# Fitting a nanobody to a trigger factor C-terminal domain-containing protein

The site on this bacterial trigger factor C-terminal domain-containing protein is largely helical, with acidic side chains scattered among basic and nonpolar ones. A binder has to cover the nonpolar patches while finding partners for the charges it takes out of water.

Target sequence: MIRLEIKSDFEDAESLIRSAVLSEIKRSEIGLGRTDREIGKFEDKYGISSDMFVREYAAEDLDGGDDEYVSWMGEIRIRLKIAEELERLKETEYVTQRISA

Starting nanobody: QVQLVESGGGSVQAGGSLRLSCAASGNTSSISEMGWFRQAPGKEREGVAALNLNRGKPYYADSVKGRFTVSLDNAKNTVYLQMNSLKPEDTALYYCAALGYTGTPGALNPAGFDYWGQGTQVTVSA

Predicted complex (target, then binder):
Amino acid sequence: MIRLEIKSDFEDAESLIRSAVLSEIKRSEIGLGRTDREIGKFEDKYGISSDMFVREYAAEDLDGGDDEYVSWMGEIRIRLKIAEELERLKETEYVTQRISA
Amino acid sequence: QVQLVESGGGSVQAGGSLRLSCAASGNTSSISEMGWFRQAPGKEREGVAALNLNRGKPYYADSVKGRFTVSLDNAKNTVYLQMNSLKPEDTALYYCAALGYTGTPGALNPAGFDYWGQGTQVTVSA
């Protein structure tokens, strides 16, 4: 959980910070969609799921060898990282203290 | 928290068809896949089919390919399993399950799934 404490001398400080966090959530959701599409391309090429790939395949089993293996595994790991970060951003709590202007 | 409710189980003769439904509720935005598992008496729970909710990509166990079809309702919170050409070997308690985004895509391993329904019985007589 992320907790943001905001001390500011203007009325819209929390709204501004909320908007910035929402923008980052949106960007992360776009990134998550991208990783899913790239993973989908690999799955379609080989006719297997990413779960099967992780458990059963080595680089030598792929047409693109080491480079393709690293790319597919990399997208799976990036997807996991984005998903974990996105969950924490969505749990952000805001505490605002206004100080005199 | 996600709640899963299965329905549509029953008894049919071999060669028949059944359609199972699984409605998801609660924090459904946290779900990346929904799937179907089954457990016959004296056997371990095994994966049957799963559906990636974002891409609509289905995954099937080899034993059911060509006979079963997994699909998503337009409401996006209900997944169906259409079971055709049923065999006595398909007799089992069928569970709906859901996988969060931290799970590997296309998983049919029960250990990876976060949420489970109560199960609905399917019985296929010879």
């Amino acid at each position: 959980m992320i907790r943001l404490e905001i001390k500011s001398d203007f009325e819209d400080a929390e709204s501004l910070i909320r908007s910035a966090v929402l923008s980052e959530i949106k960007r992360s959701e776009i990134g998550l969609g991208r990783t899913d599409r790239e993973i989908g391309k690999f799955e379609d090429k080989y006719g297997i799921s990413s779960d099967m790939f992780v458990r059963e395949y080595a680089a030598e089993d792929l047409d693109g060898g080491d480079d393709e293996y690293v790319s597919w595994m990399g997208e799976i790991r990036i997807r996991l990282k984005i998903a974990e970060e996105l969950e924490r951003l969505k749990e952000t709590e805001y505490v605002t203290q206004r100080i005199s202007a | 928290q996600v709640q899963l409710v299965e329905s549509g189980g029953g008894s049919v003769q071999a060669g028949g068809s059944l359609r199972l439904s699984c409605a998801a509720s609660g924090n459904t935005s946290s779900i990346s896949e929904m799937g179907w598992f089954r457990q016959a008496p004296g056997k371990e729970r095994e994966g049957v089919a799963a559906l990636n909710l974002n891409r609509g990509k289905p995954y099937y166990a080899d034993s059911v390919k060509g006979r079963f079809t997994v699909s998503l309702d337009n409401a996006k919170n209900t997944v169906y399993l259409q079971m055709n050409s049923l065999k006595p070997e398909d007799t089992a308690l069928y569970y709906c399950a859901a996988l969060g985004y931290t799970g590997t895509p296309g998983a049919l391993n029960p250990a990876g799934f976060d949420y489970w329904g109560q199960g609905t019985q399917v019985t296929v007589s010879a």

Numbering is sequential along each chain, not by an antibody scheme. Every structure and binding effect here is a computed prediction, and none is an experimental finding. Each candidate is made from the template, the best design so far, and compared with it. Edited positions belong to the binder, and the residues they touch belong to the target.

## 1. Positions 55 and 105

The edits are R to Y at position 55 and P to K at position 105. In CDR2, R55 lies against D36 and G40 and forms a salt bridge with E43. In CDR3, P105 rests on I39, S50 and R79 and shares a backbone hydrogen bond with D51.

The predicted change in binding is a large decrease, with no reliable pose. Losing proline's rigidity could matter, but the two edits cannot be separated.

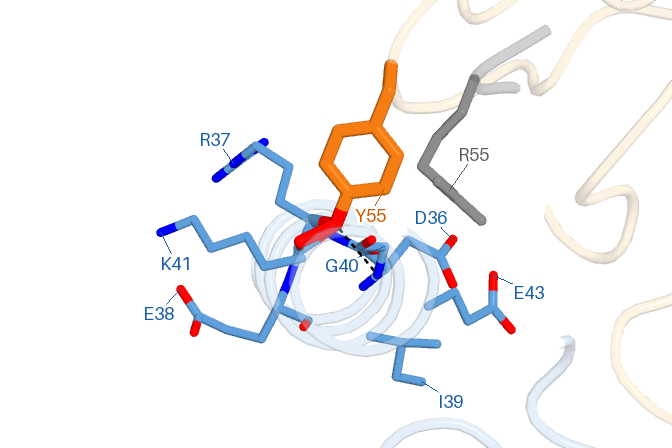
R to Y at position 55 near target D36, G40 and E43, with the old side chain gray, the new one orange and target residues blue. Throughout, dashed lines are the polar contacts of just the one model drawn; a bond that most other predictions lack is treated as absent in the text.

## 2. Positions 32 and 101

This candidate has S to T at position 32 and Y to F at position 101. In CDR1, S32 grazes R79. In CDR3, Y101 leans on L32 and hydrogen-bonds to R79 through its backbone.

The pair is predicted to be strongly unfavorable. No dependable pose emerges, and the old contacts do not explain why such conservative edits cost so much.

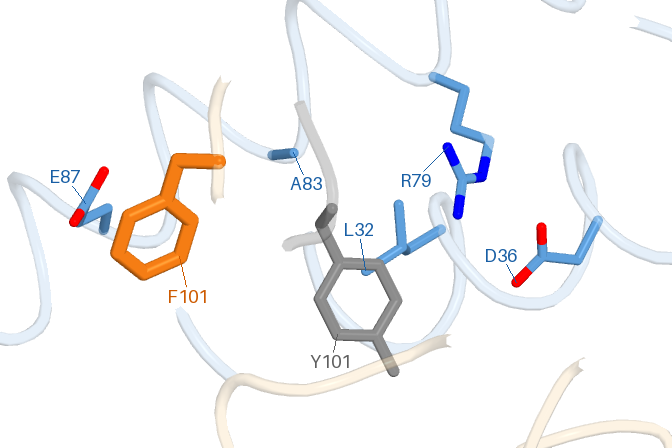
Y to F at position 101, laid onto the template's pose, near target L32 and R79.

## 3. Positions 101, 102 and 106

CDR3 takes Y to L at position 101, T to D at position 102 and G to L at position 106. Y101 touches L32 and R79, T102 sits against L80, and G106 brushes S49 and D51.

Set against the template, modelled binding is far inferior, and placement is uncertain. A carboxylate beside nonpolar L80 or a bulky replacement for glycine might be responsible.

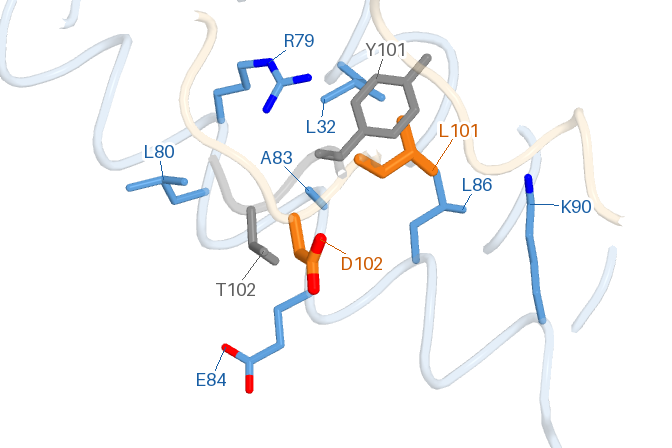
Y to L at position 101 and T to D at position 102, near target L32, R79 and L80.

## 4. Position 57

The edit is K to R at position 57, in CDR2. K57 forms a salt bridge with D44.

The candidate is predicted to be an improved binder and becomes the template. R57 bridges both E43 and D44 and hydrogen-bonds to the backbone of I48, while binder R55 gains a salt bridge with D36. Arginine's broad guanidinium group probably serves neighboring acceptors better than lysine's single amine.

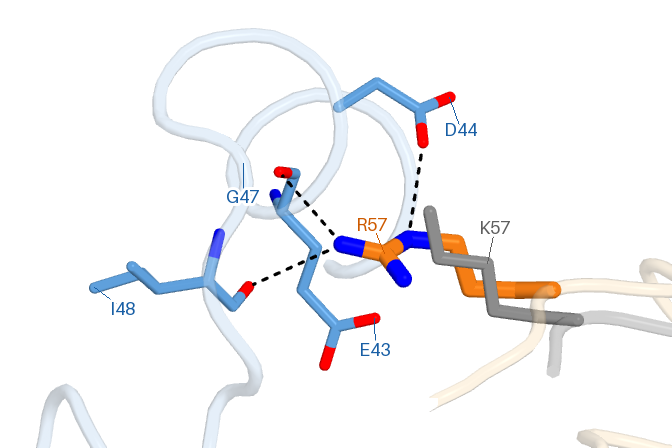
K to R at position 57, with target E43, D44 and I48.

## 5. Positions 55, 101 and 106

The edits are R to L at position 55, Y to F at position 101 and G to H at position 106. Binder R55 pairs with D36 and E43, Y101 meets L32 and R79, and G106 skims S49 and D51.

Computed binding falls sharply, leaving no trustworthy pose. Both replacements of G106 have now fared badly, though neither was tested alone.

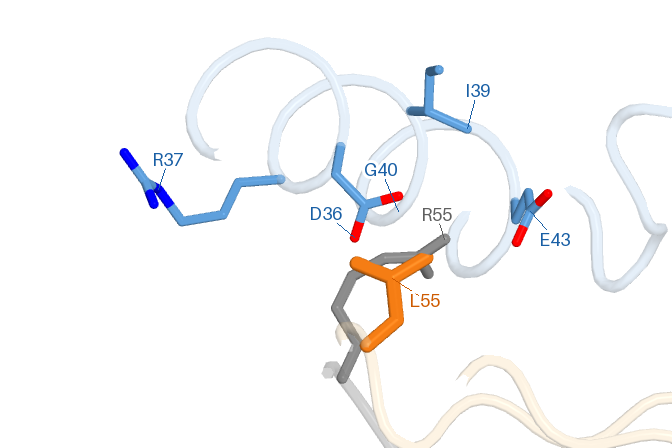
R to L at position 55, laid onto the template's pose, near target D36, G40 and E43.

## 6. Position 57

The edit is R to Y at position 57. R57 holds E43, D44 and the backbone of I48.

The predicted effect is unfavorable. Y57 only grazes D44. Binder N54 gains a hydrogen bond to D36, but binder R55 loses its salt bridge and hydrogen bond there. A neutral ring apparently cannot replace a positive charge beside these acids.

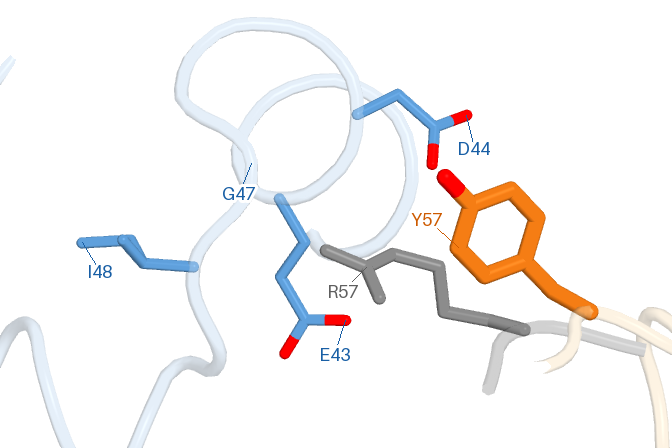
R to Y at position 57, with target E43, D44 and I48.

## 7. Positions 54 and 111

This candidate has N to S at position 54 and A to E at position 111. In CDR2, N54 makes only light contact with D36, and A111 in CDR3 has no steady partner.

Modelled binding is superior to the template's, so both edits carry forward. S54 hydrogen-bonds to D36, while E111 still has no lasting contact. The short hydroxyl side chain may suit D36, but its contribution is not isolated.

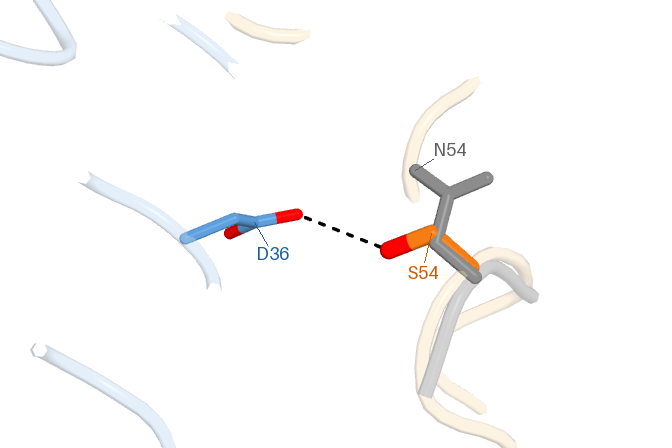
N to S at position 54, with target D36.

## 8. Positions 104 and 107

CDR3 takes T to V at position 104 and A to R at position 107. T104 rests against S50 and D51, and A107 just reaches D51.

The prediction is a severely compromised binder with no settled pose. One edit removes a hydroxyl and the other adds bulk and charge, and this comparison cannot say which matters.

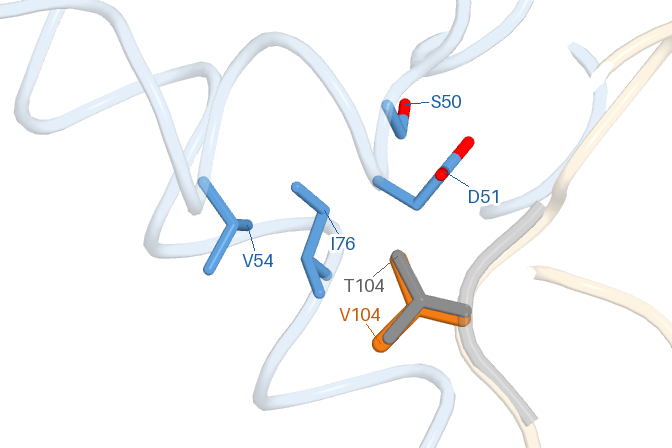
T to V at position 104, with target S50, D51, V54 and I76.

## 9. Position 107

The only edit is A to R at position 107, where alanine lightly touches D51.

Predicted binding drops steeply, with no credible pose, so this edit alone could account for candidate 8. Although the target's acid is nearby, arginine may be too large for the space or may disturb the loop.

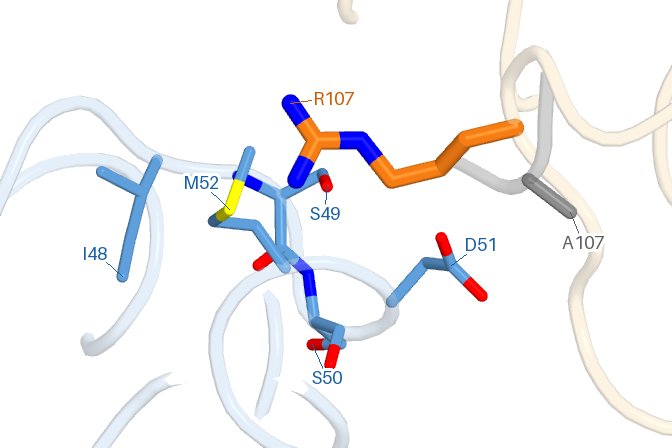
A to R at position 107, laid onto the template's pose, near target S49, D51 and M52.

## 10. Positions 101 and 109

The edits are Y to L at position 101 and N to D at position 109. Y101 contacts L32 and R79, and N109 in CDR3 brushes D51.

The combination is computed to be highly unfavorable and cannot be placed reliably. Repulsion between binder D109 and target D51 is a plausible cause.

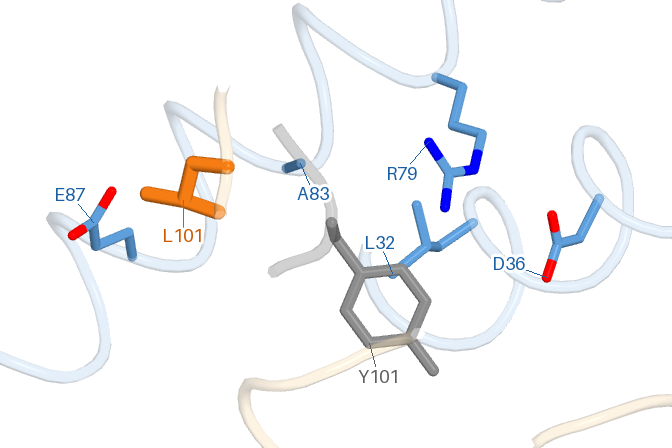
Y to L at position 101, laid onto the template's pose, near target L32, R79 and E87.

## 11. Positions 55, 101 and 107

This candidate combines R to I at position 55, Y to L at position 101 and A to R at position 107. Binder R55 engages D36, G40 and E43, Y101 meets L32 and R79, and A107 grazes D51.

Its predicted binding is far inferior to the template's, and its pose is unresolved. R107 is damaging by itself and may mask the other edits.

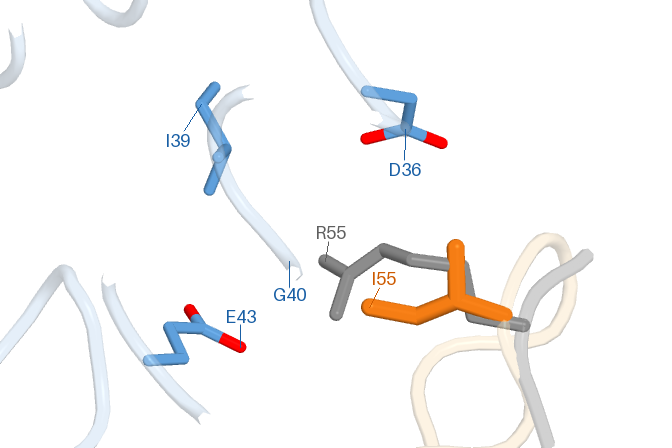
R to I at position 55, laid onto the template's pose, near target D36, G40 and E43.

## 12. Positions 55 and 101

The edits are R to I at position 55 and Y to L at position 101. Binder R55 has salt bridges with D36 and E43, and Y101 has its L32 packing and backbone bond to R79.

This is modelled as an improved binder and becomes the template, which implicates R107 in candidate 11. I55 lies along G33, D36 and R37. L101 keeps the R79 bond and settles against L86 and E87. Elsewhere, binder S29 gains a backbone hydrogen bond to K90, binder N52 bonds to D36 and binder R57 touches G40, while binder P105 leaves S50. Better packing seems to outweigh the lost salt bridges, with credit going to the pair.

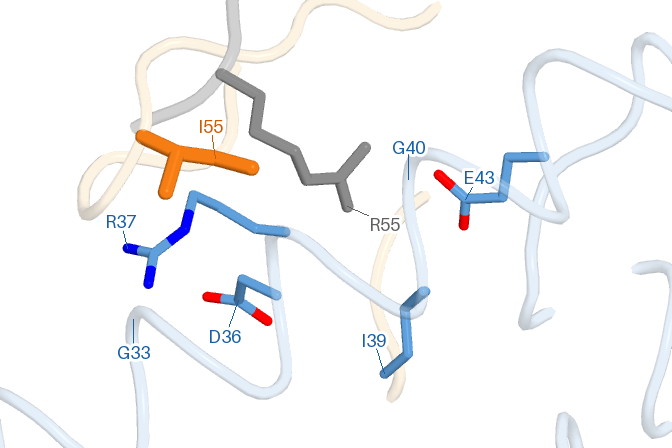
R to I at position 55, with target G33, D36 and R37.

## 13. Positions 52, 104 and 107

The edits are N to R at position 52, T to V at position 104 and A to R at position 107. In CDR2, N52 hydrogen-bonds to D36. T104 rests on S50 and D51, and A107 on D51.

The expected change in binding is a large decrease, without a convincing pose. R107 is again the likeliest cause.

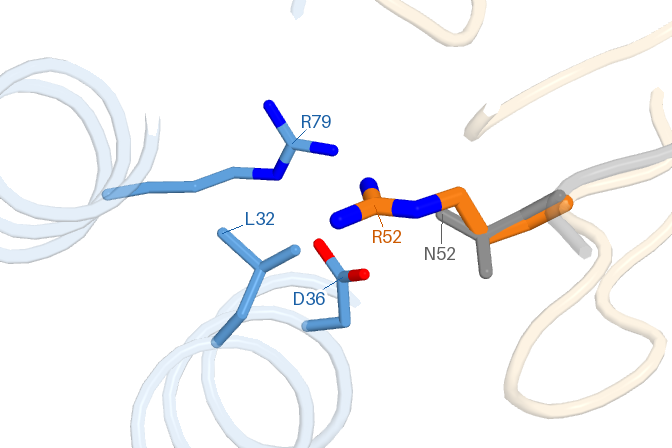
N to R at position 52, laid onto the template's pose, near target L32, D36 and R79.

## 14. Positions 29 and 57

This candidate has S to Y at position 29 and R to Y at position 57. The backbone of S29 in CDR1 bonds to K90, and R57 lies over G40 and pairs with E43 and D44.

The edits are predicted to be very unfavorable, and no firm pose results. Losing the charge at 57 probably contributes, as in candidate 6, while the effect of Y29 is unknown.

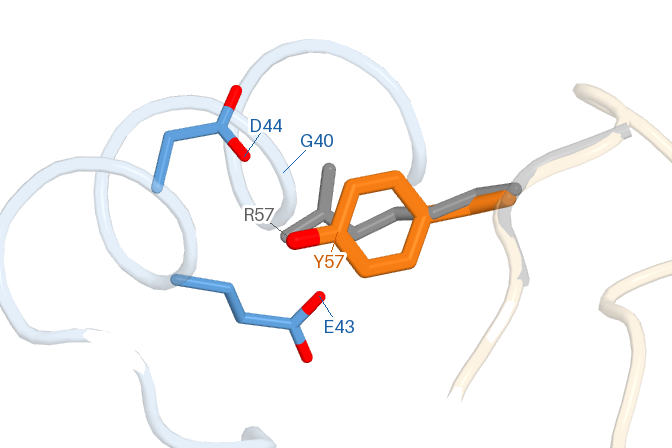
R to Y at position 57, laid onto the template's pose, near target G40, E43 and D44.

## 15. Positions 59, 102 and 109

The edits are Y to N at position 59, T to V at position 102 and N to T at position 109. Y59 hydrogen-bonds to E43 and covers S49, T102 nestles against L80, A83 and E84, and N109 skims D51 and target R55.

Computed binding is far inferior to the template's, with placement in doubt. The shorter N59 may fall short of E43, though any of the three edits could be responsible.

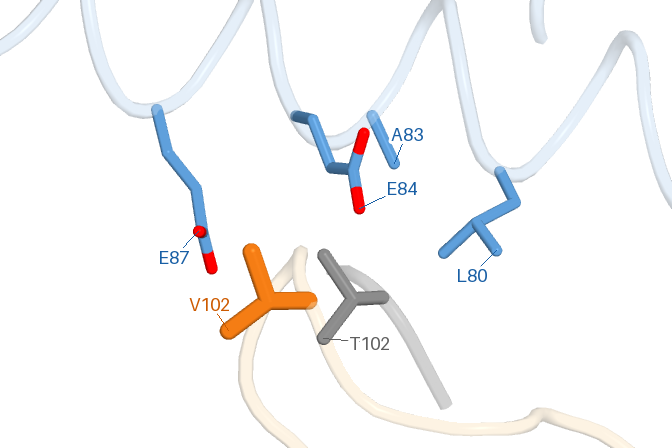
T to V at position 102, laid onto the template's pose, near target L80, A83 and E84.

## 16. Positions 34, 52 and 104

This candidate has M to F at position 34, N to R at position 52 and T to V at position 104. M34 in CDR1 has no steady target contact, N52 bonds to D36, and T104 touches S50 and D51.

It is predicted to be an improved binder, and all three edits are kept. F34 also lacks a steady contact. R52 lies against D36 and forms a salt bridge with E43, as binder R57 gives up its E43 bridge and G40 contact and binder Y59 stops packing against E43. V104 adds a contact with I76, plausibly suiting its nonpolar side chain. Binder S54 now touches L32, binder N109 bonds to D51, and binder E111 pairs with target R55. No single edit can take the credit.

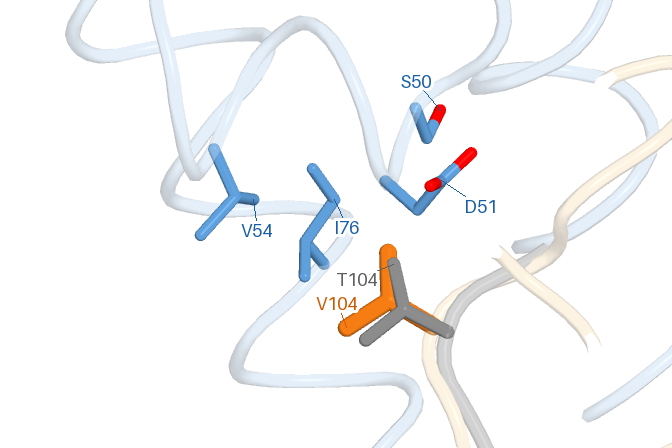
T to V at position 104, with target S50, D51 and I76.

## The resulting design

Candidate 16 is the best overall, with a confidently modelled interface and predicted binding far better than the starting nanobody's.

Final sequence: QVQLVESGGGSVQAGGSLRLSCAASGNTSSISEFGWFRQAPGKEREGVAALRLSIGRPYYADSVKGRFTVSLDNAKNTVYLQMNSLKPEDTALYYCAALGLTGVPGALNPEGFDYWGQGTQVTVSA

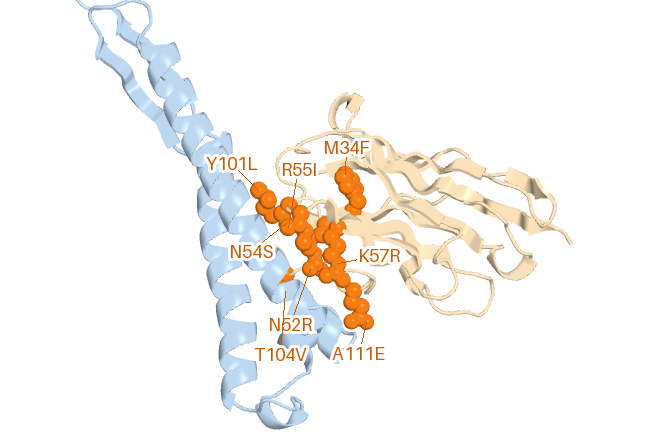
The final complex, with the target pale blue, the binder pale orange and side chains that differ from the start as orange spheres.

## What this target wants

The predictions favor a CDR2 that answers the target's acids: arginines at 52 and 57 for E43 and D44, a serine at 54 for D36 and a tyrosine at 59 for E43. Position 55 need not be charged, since isoleucine packs well there in combination with leucine at 101.

In CDR3, they favor aliphatic side chains at 101 and 104, against target L86 and I76, with T102 retained against target L80. The backbone of binder L101, G103 and P105 bonds to target R79 and D51, and CDR1 adds a backbone bond from S29 to target K90. A neutral N109 suits target D51. Binder E111 pairs with target R55, although it also lies close to the like charge of target E56.

The clearest things to avoid are arginine at 107 and tyrosine at 57. Replacing binder G106 or P105, or putting an acid at 102 or 109, also looks risky, but that evidence comes only from combined edits.